User: The target is IlvY, a DNA-binding transcriptional regulator from Enterobacterales.

Target sequence: MDIRDLKLFLHLAESCHFTKTAQAMHVSPSTLSRQIQRLEEQLGHPLFLRDNRQVTLTDAGEQLKRYAQHTLLQYKQLKHTLNQNSPSLSGELRLFCSVTAAYSHLPPILDRFRAENPLVEIKLTTGDAADAVDKVISDEADLGIAGKPEKLPENICFEKIGEIPLVLIAPALPGNVRHLATQEKTGLAQYSLYHS

Starting minibinder: GFEMFQNLPGELFKVRANGKLYFVKAYPTEHRGIRYLSYYLYDPEEDELDMYNAELDDPYDMDNLSDEEKILILKEDLIERGYKNVEVFR

This is the structural model for those sequences.
Amino acid sequence: MDIRDLKLFLHLAESCHFTKTAQAMHVSPSTLSRQIQRLEEQLGHPLFLRDNRQVTLTDAGEQLKRYAQHTLLQYKQLKHTLNQNSPSLSGELRLFCSVTAAYSHLPPILDRFRAENPLVEIKLTTGDAADAVDKVISDEADLGIAGKPEKLPENICFEKIGEIPLVLIAPALPGNVRHLATQEKTGLAQYSLYHS
Amino acid sequence: GFEMFQNLPGELFKVRANGKLYFVKAYPTEHRGIRYLSYYLYDPEEDELDMYNAELDDPYDMDNLSDEEKILILKEDLIERGYKNVEVFR
């Protein structure tokens, strides 16, 4: 069982469409079927229910899906670490940004960050600057970018972003400081915890 | 907003997945010898913008990606990320 086997399996498990998966993986339908059958034989368990019209995972299939997702991510992380001489950031970053900041200041900051951290998935939402603190407090976002709010809640940290009139808004937690420091290599300003 | 998405760089594509319609802006990038098709995925219903990098396989010519190749790359990457019933088109 190798990386290619996991990619083939995962594509089929997520698409739930045999022919579309074969096309996406650049193989014939007969080749895809043979590769999946070989994988099932190697594991000693069927991974899909045998239905003429449906591609449905077994319990073993669901377990392999989670394993494949984790393993493929670790493999990508290894490749990037070997090319960078340092650990690569990965995972999801939920970012809330005011509409004004998103149009004026955010694109260059994100371009630099994404170029240096290609394994990070950024989930951006925009809205009123007044909502940024509430989005972070409610855990609807990991970070906010907006103009500095008038009220400074106890559980929220703020940091000026370079020479621009925007602040980075984050939860005031010990793990948060470590997380933000890791992201500062993207050109974001030095982050510090703030308690009012 | 949709206006912010319209001003993003890249070629426009549409995606049907998870019973929804998304909009995509995609462009080639490279970082430390690794090649990507970078893209924004915009959900107009939720007003959400996701940013992904699809790592390119060795057989793709980054300088001369066809529309068909870009469509296939986007589809494969979205499937790997857990999107279901993915169709990519112009």

Reply: Every structure and outcome here is computed, and none rests on a binding measurement.

User: Does I34F cost us anything in binding?

Reply: No, it gains predicted binding. Ile34, on the binder's third strand, rests against the target's His80 and Asn83. Phenylalanine keeps both and also reaches Lys79, so the larger ring probably covers this helix better, even though binder Tyr36 loses its hydrogen bond to His80. This variant becomes the reference.

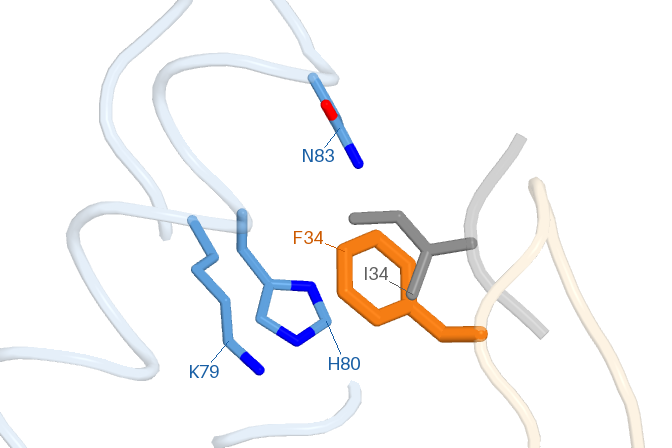
I34F beside the target's Lys79, His80 and Asn83, with the old side chain gray, the new one orange and target residues blue. Each close-up shows one of several predicted models, with close polar atoms joined by dashes; the text goes by what most predictions agree on, which may be fewer bonds.

User: Is binding lost with F34G?

Reply: Yes, predicted binding falls sharply, and the binder has no reliable placement. Glycine removes the ring lying against the target's Lys79, His80 and Asn83, and may also destabilize the strand. Phe34 stays.

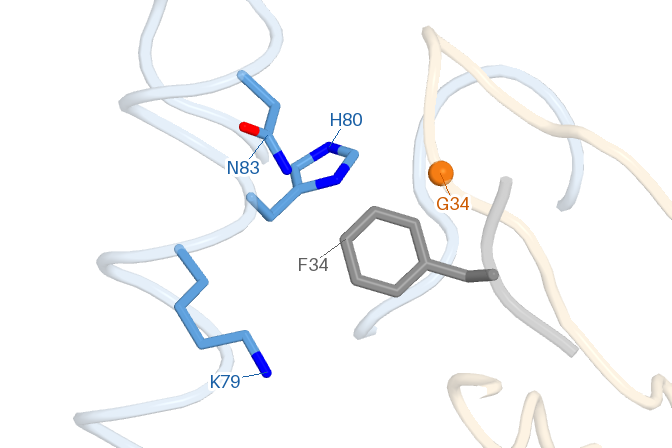
F34G with the target's Lys79, His80 and Asn83.

User: Relative to the reference, is Y52K a tighter or a looser binder?

Reply: Neither; predicted affinity is about the same. On the binder's fourth strand, lysine keeps the backbone hydrogen bond to the target's Arg114 and replaces tyrosine's packing against Glu121 with a salt bridge, apparently an even trade. Tyr52 stays.

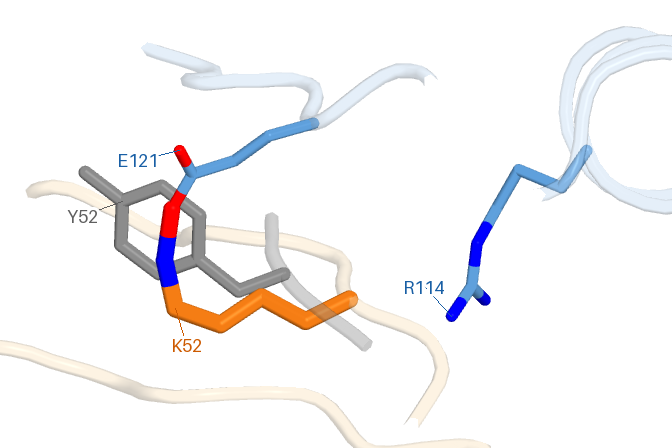
Y52K with the target's Arg114 and Glu121.

User: Can you tell me whether F34I/D67E damages the interface?

Reply: Yes, modelled binding suffers. Isoleucine gives up the contact with the target's Lys79, while position 67, in the binder's second helix, has no lasting target contact with either side chain. The earlier comparison at 34 points to the lost ring, though D67E is not tested alone. Neither is kept.

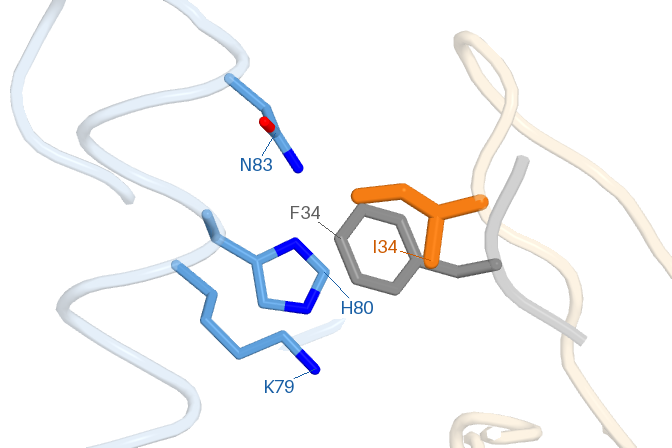
F34I with the target's Lys79, His80 and Asn83.

User: What is your best estimate: does Y52H strengthen, weaken or preserve binding?

Reply: It weakens it, by this prediction. Like tyrosine, histidine touches the target's Glu121 and bonds to Arg114 through its backbone, so the contacts don't explain the drop. Tyr52 remains.

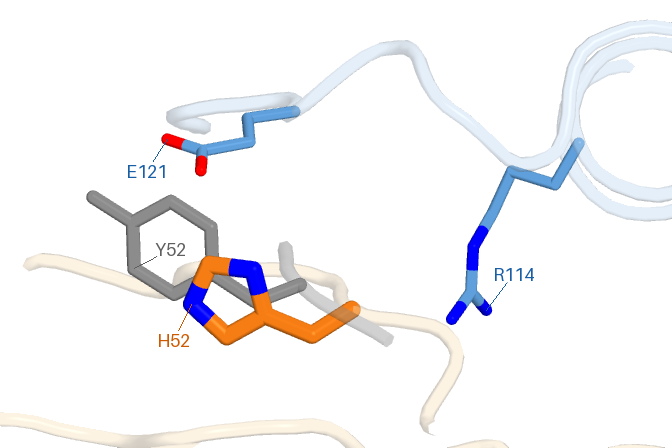
Y52H with the target's Arg114 and Glu121.

User: Does E76D cost us any binding?

Reply: No, predicted binding holds about level. From the binder's second helix, either acid touches and hydrogen-bonds to the target's His11, so shortening the side chain seems to matter little. The reference keeps Glu76.

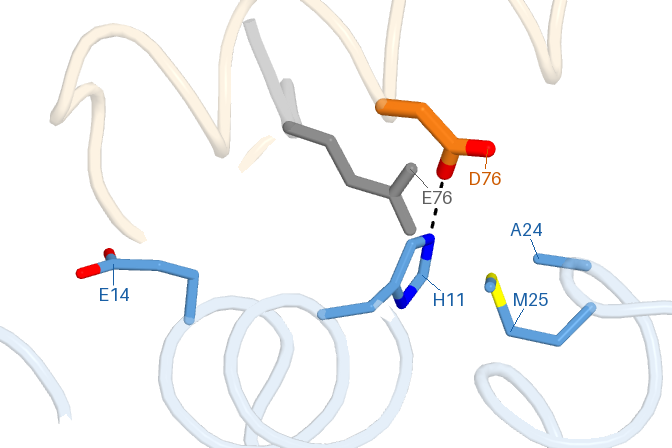
E76D with the target's His11, Glu14, Ala24 and Met25.

User: Is binding lost with L49I?

Reply: No, the prediction shows a gain. Both residues pair backbone to backbone with the target's Leu124 and lean on its side chain, and binder Glu48 now touches the target's Lys123. Isoleucine's branched side chain favors strand geometry, which may steady this pairing. L49I joins the reference.

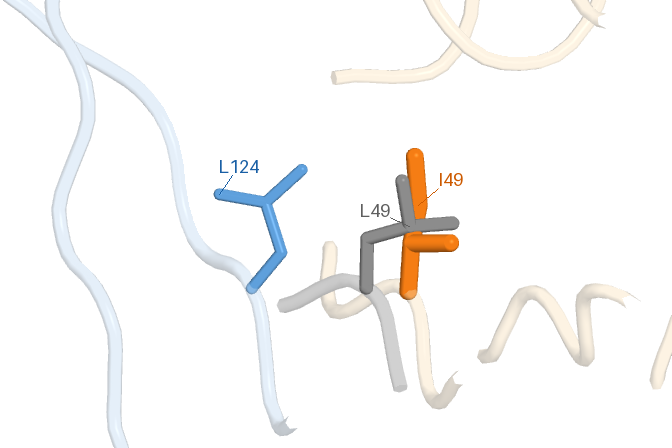
L49I with the target's Leu124.

User: Is the N53W variant tighter or looser than the reference?

Reply: Much looser, as predicted, with no trustworthy bound arrangement. Binder Asn53 sits against the target's Pro118 and hydrogen-bonds to its backbone. Tryptophan probably forfeits that bond and crowds the site. Asn53 stays.

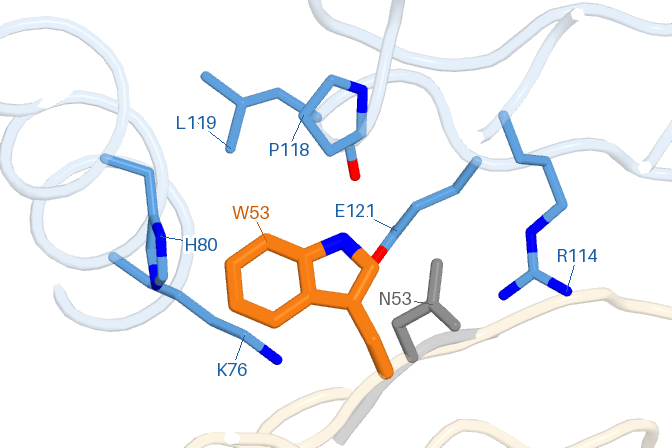
N53W with the target's Pro118 and nearby residues, including His80, Arg114 and Glu121.

User: Would E76M damage the interface?

Reply: No, it is expected to benefit binding. In the current reference, binder Glu76 no longer holds a steady target contact, whereas methionine settles against the target's His11 and Met25. That suggests this patch suits a nonpolar side chain better than an acid. Met76 is carried forward.

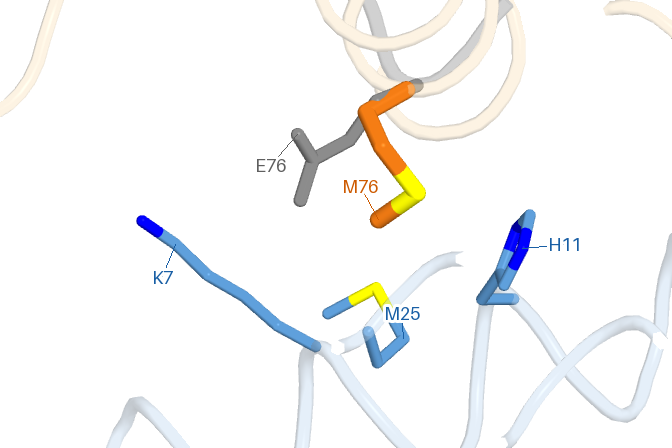
E76M with the target's Lys7, His11 and Met25.

User: Would you estimate that M76F strengthens, weakens or preserves binding?

Reply: It roughly preserves it, by the computed estimate. Phenylalanine meets the same target residues, His11 and Met25, so nonpolar coverage seems to matter more than exact shape. The reference keeps Met76.

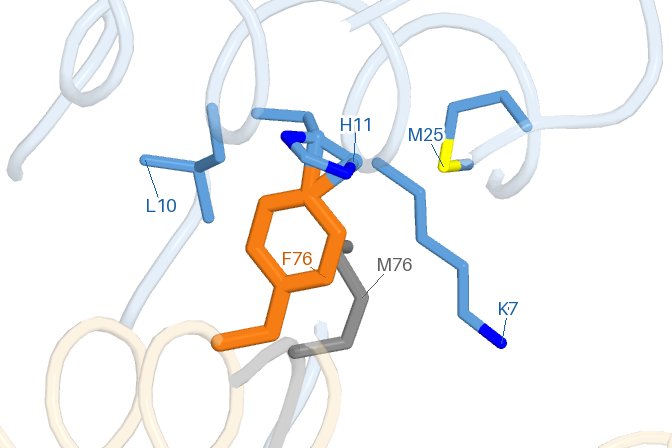
M76F with the target's Lys7, Leu10, His11 and Met25.

User: Does E55N cost us anything?

Reply: Yes, much of the predicted binding is lost, and the binder's placement becomes uncertain. Glu55, on the fourth strand, forms a salt bridge with the target's Lys79 and a hydrogen bond with His80. Shorter, neutral asparagine likely lacks the charge and reach for that role. Glu55 stays.

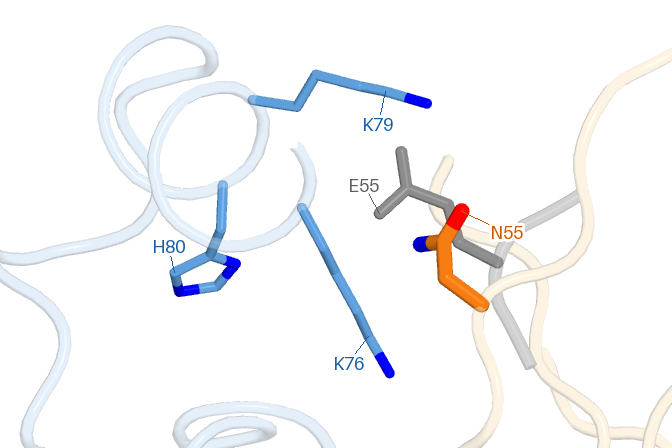
E55N with the target's Lys76, Lys79 and His80.

User: Is binding lost with K84E?

Reply: No, modelled binding improves. Either residue in this binder loop only grazes the target's Glu14 and Lys65, but binder Val86 gains a backbone hydrogen bond to Glu14. Reversing the charge may relieve repulsion from Lys65, and later models do show a salt bridge there. Glu84 enters the reference.

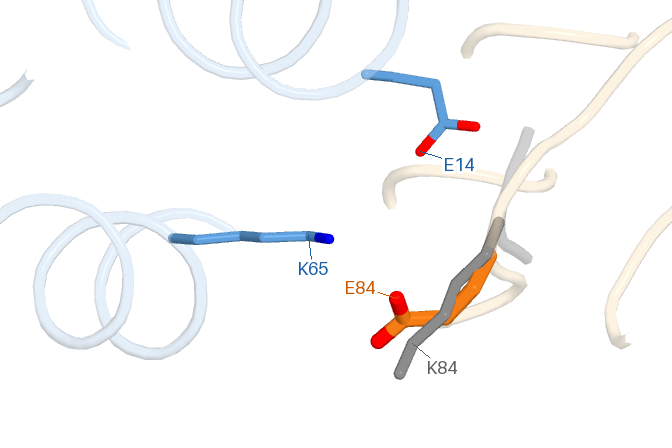
K84E with the target's Glu14 and Lys65.

User: Against this reference, is F34I alone tighter or looser?

Reply: Far looser, according to the prediction. Isoleucine retains the target's Asn83 but loses Lys79 and His80. With no other substitution involved, this supports the value of the ring against that helix. Phe34 stays.

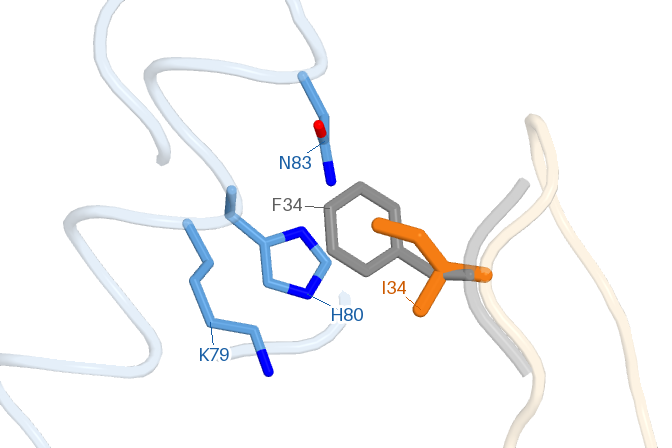
F34I with the target's Lys79, His80 and Asn83.

User: Can you tell whether M4I/D50W harms the interface?

Reply: No harm is predicted; binding benefits. In the binder's first helix, Ile4 keeps methionine's contact with the target's Ala102 and exchanges Leu124 for Tyr103 and Thr126. On the fourth strand, Trp50 gives up aspartate's salt bridge to the target's Lys123 but lies against that lysine and Glu92, while binder Glu48 takes over the bridge. Broader packing may explain the gain, but neither substitution can be credited alone. Both are kept.

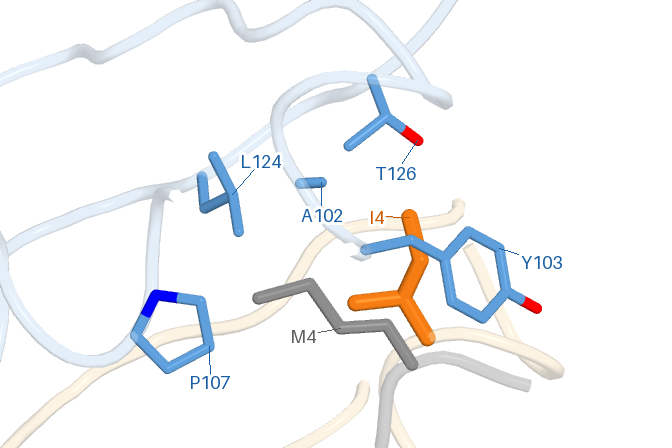
M4I with the target's Ala102, Tyr103, Leu124 and Thr126.

User: By your best estimate, does E80R strengthen, weaken or preserve binding?

Reply: It weakens predicted binding. Glu80, in the binder's second helix, touches the target's Leu72 and forms a salt bridge with Lys76. Arginine contacts the target's Glu14 instead and puts positive charge near Lys76, probably turning attraction into repulsion. The binder's Glu84 also loses its bridge to the target's Lys65. Glu80 stays.

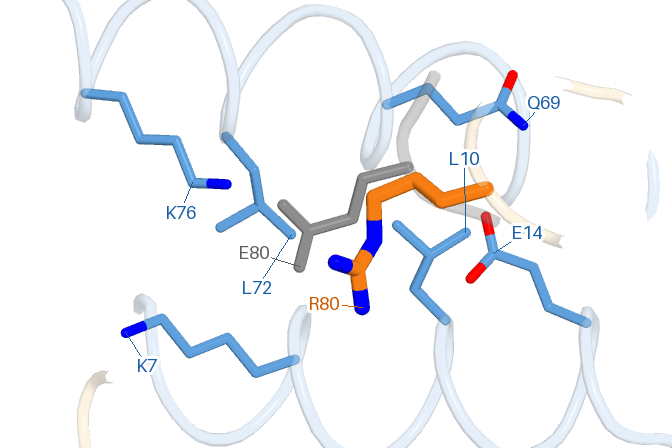
E80R with the target's Glu14, Leu72, Lys76 and nearby residues.

User: Which design is best overall?

Reply: The one carrying M4I/I34F/L49I/D50W/E76M/K84E. It is predicted to bind far better than the start, with a confidently modelled interface.

Final sequence: GFEIFQNLPGELFKVRANGKLYFVKAYPTEHRGFRYLSYYLYDPEEDEIWMYNAELDDPYDMDNLSDEEKILILKMDLIERGYENVEVFR

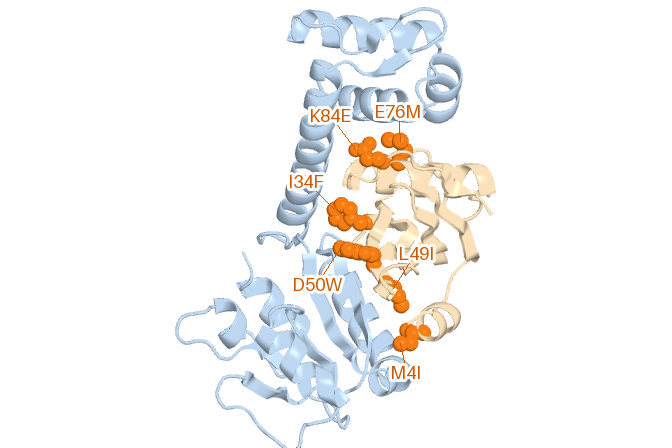
The whole final complex, with the target pale blue, the binder pale orange and side chains that differ from the start as orange spheres.

User: What does this target want from a binder?

Reply: The predictions favor a strand pairing in which binder Ile49 and Met51 bond to the backbones of the target's Leu124 and Ile122, with nonpolar side chains covering both. Nearby, binder Ile4 and Trp50 are favored as a pair, and compact, polar Asn53 suits the target's Pro118.

Along the target's helices, they favor an aromatic ring at binder position 34 against Lys79, His80 and Asn83, and methionine or phenylalanine at 76 near His11. Glutamates at binder positions 55, 80 and 84 complement the target's Lys79, Lys76 and Lys65, respectively. Binder position 52 accepts tyrosine or lysine beside the target's Glu121.

The predictions argue against shrinking Phe34, placing histidine at 52 or tryptophan at 53, swapping Glu55 for asparagine, and putting positive charge at 80 or 84.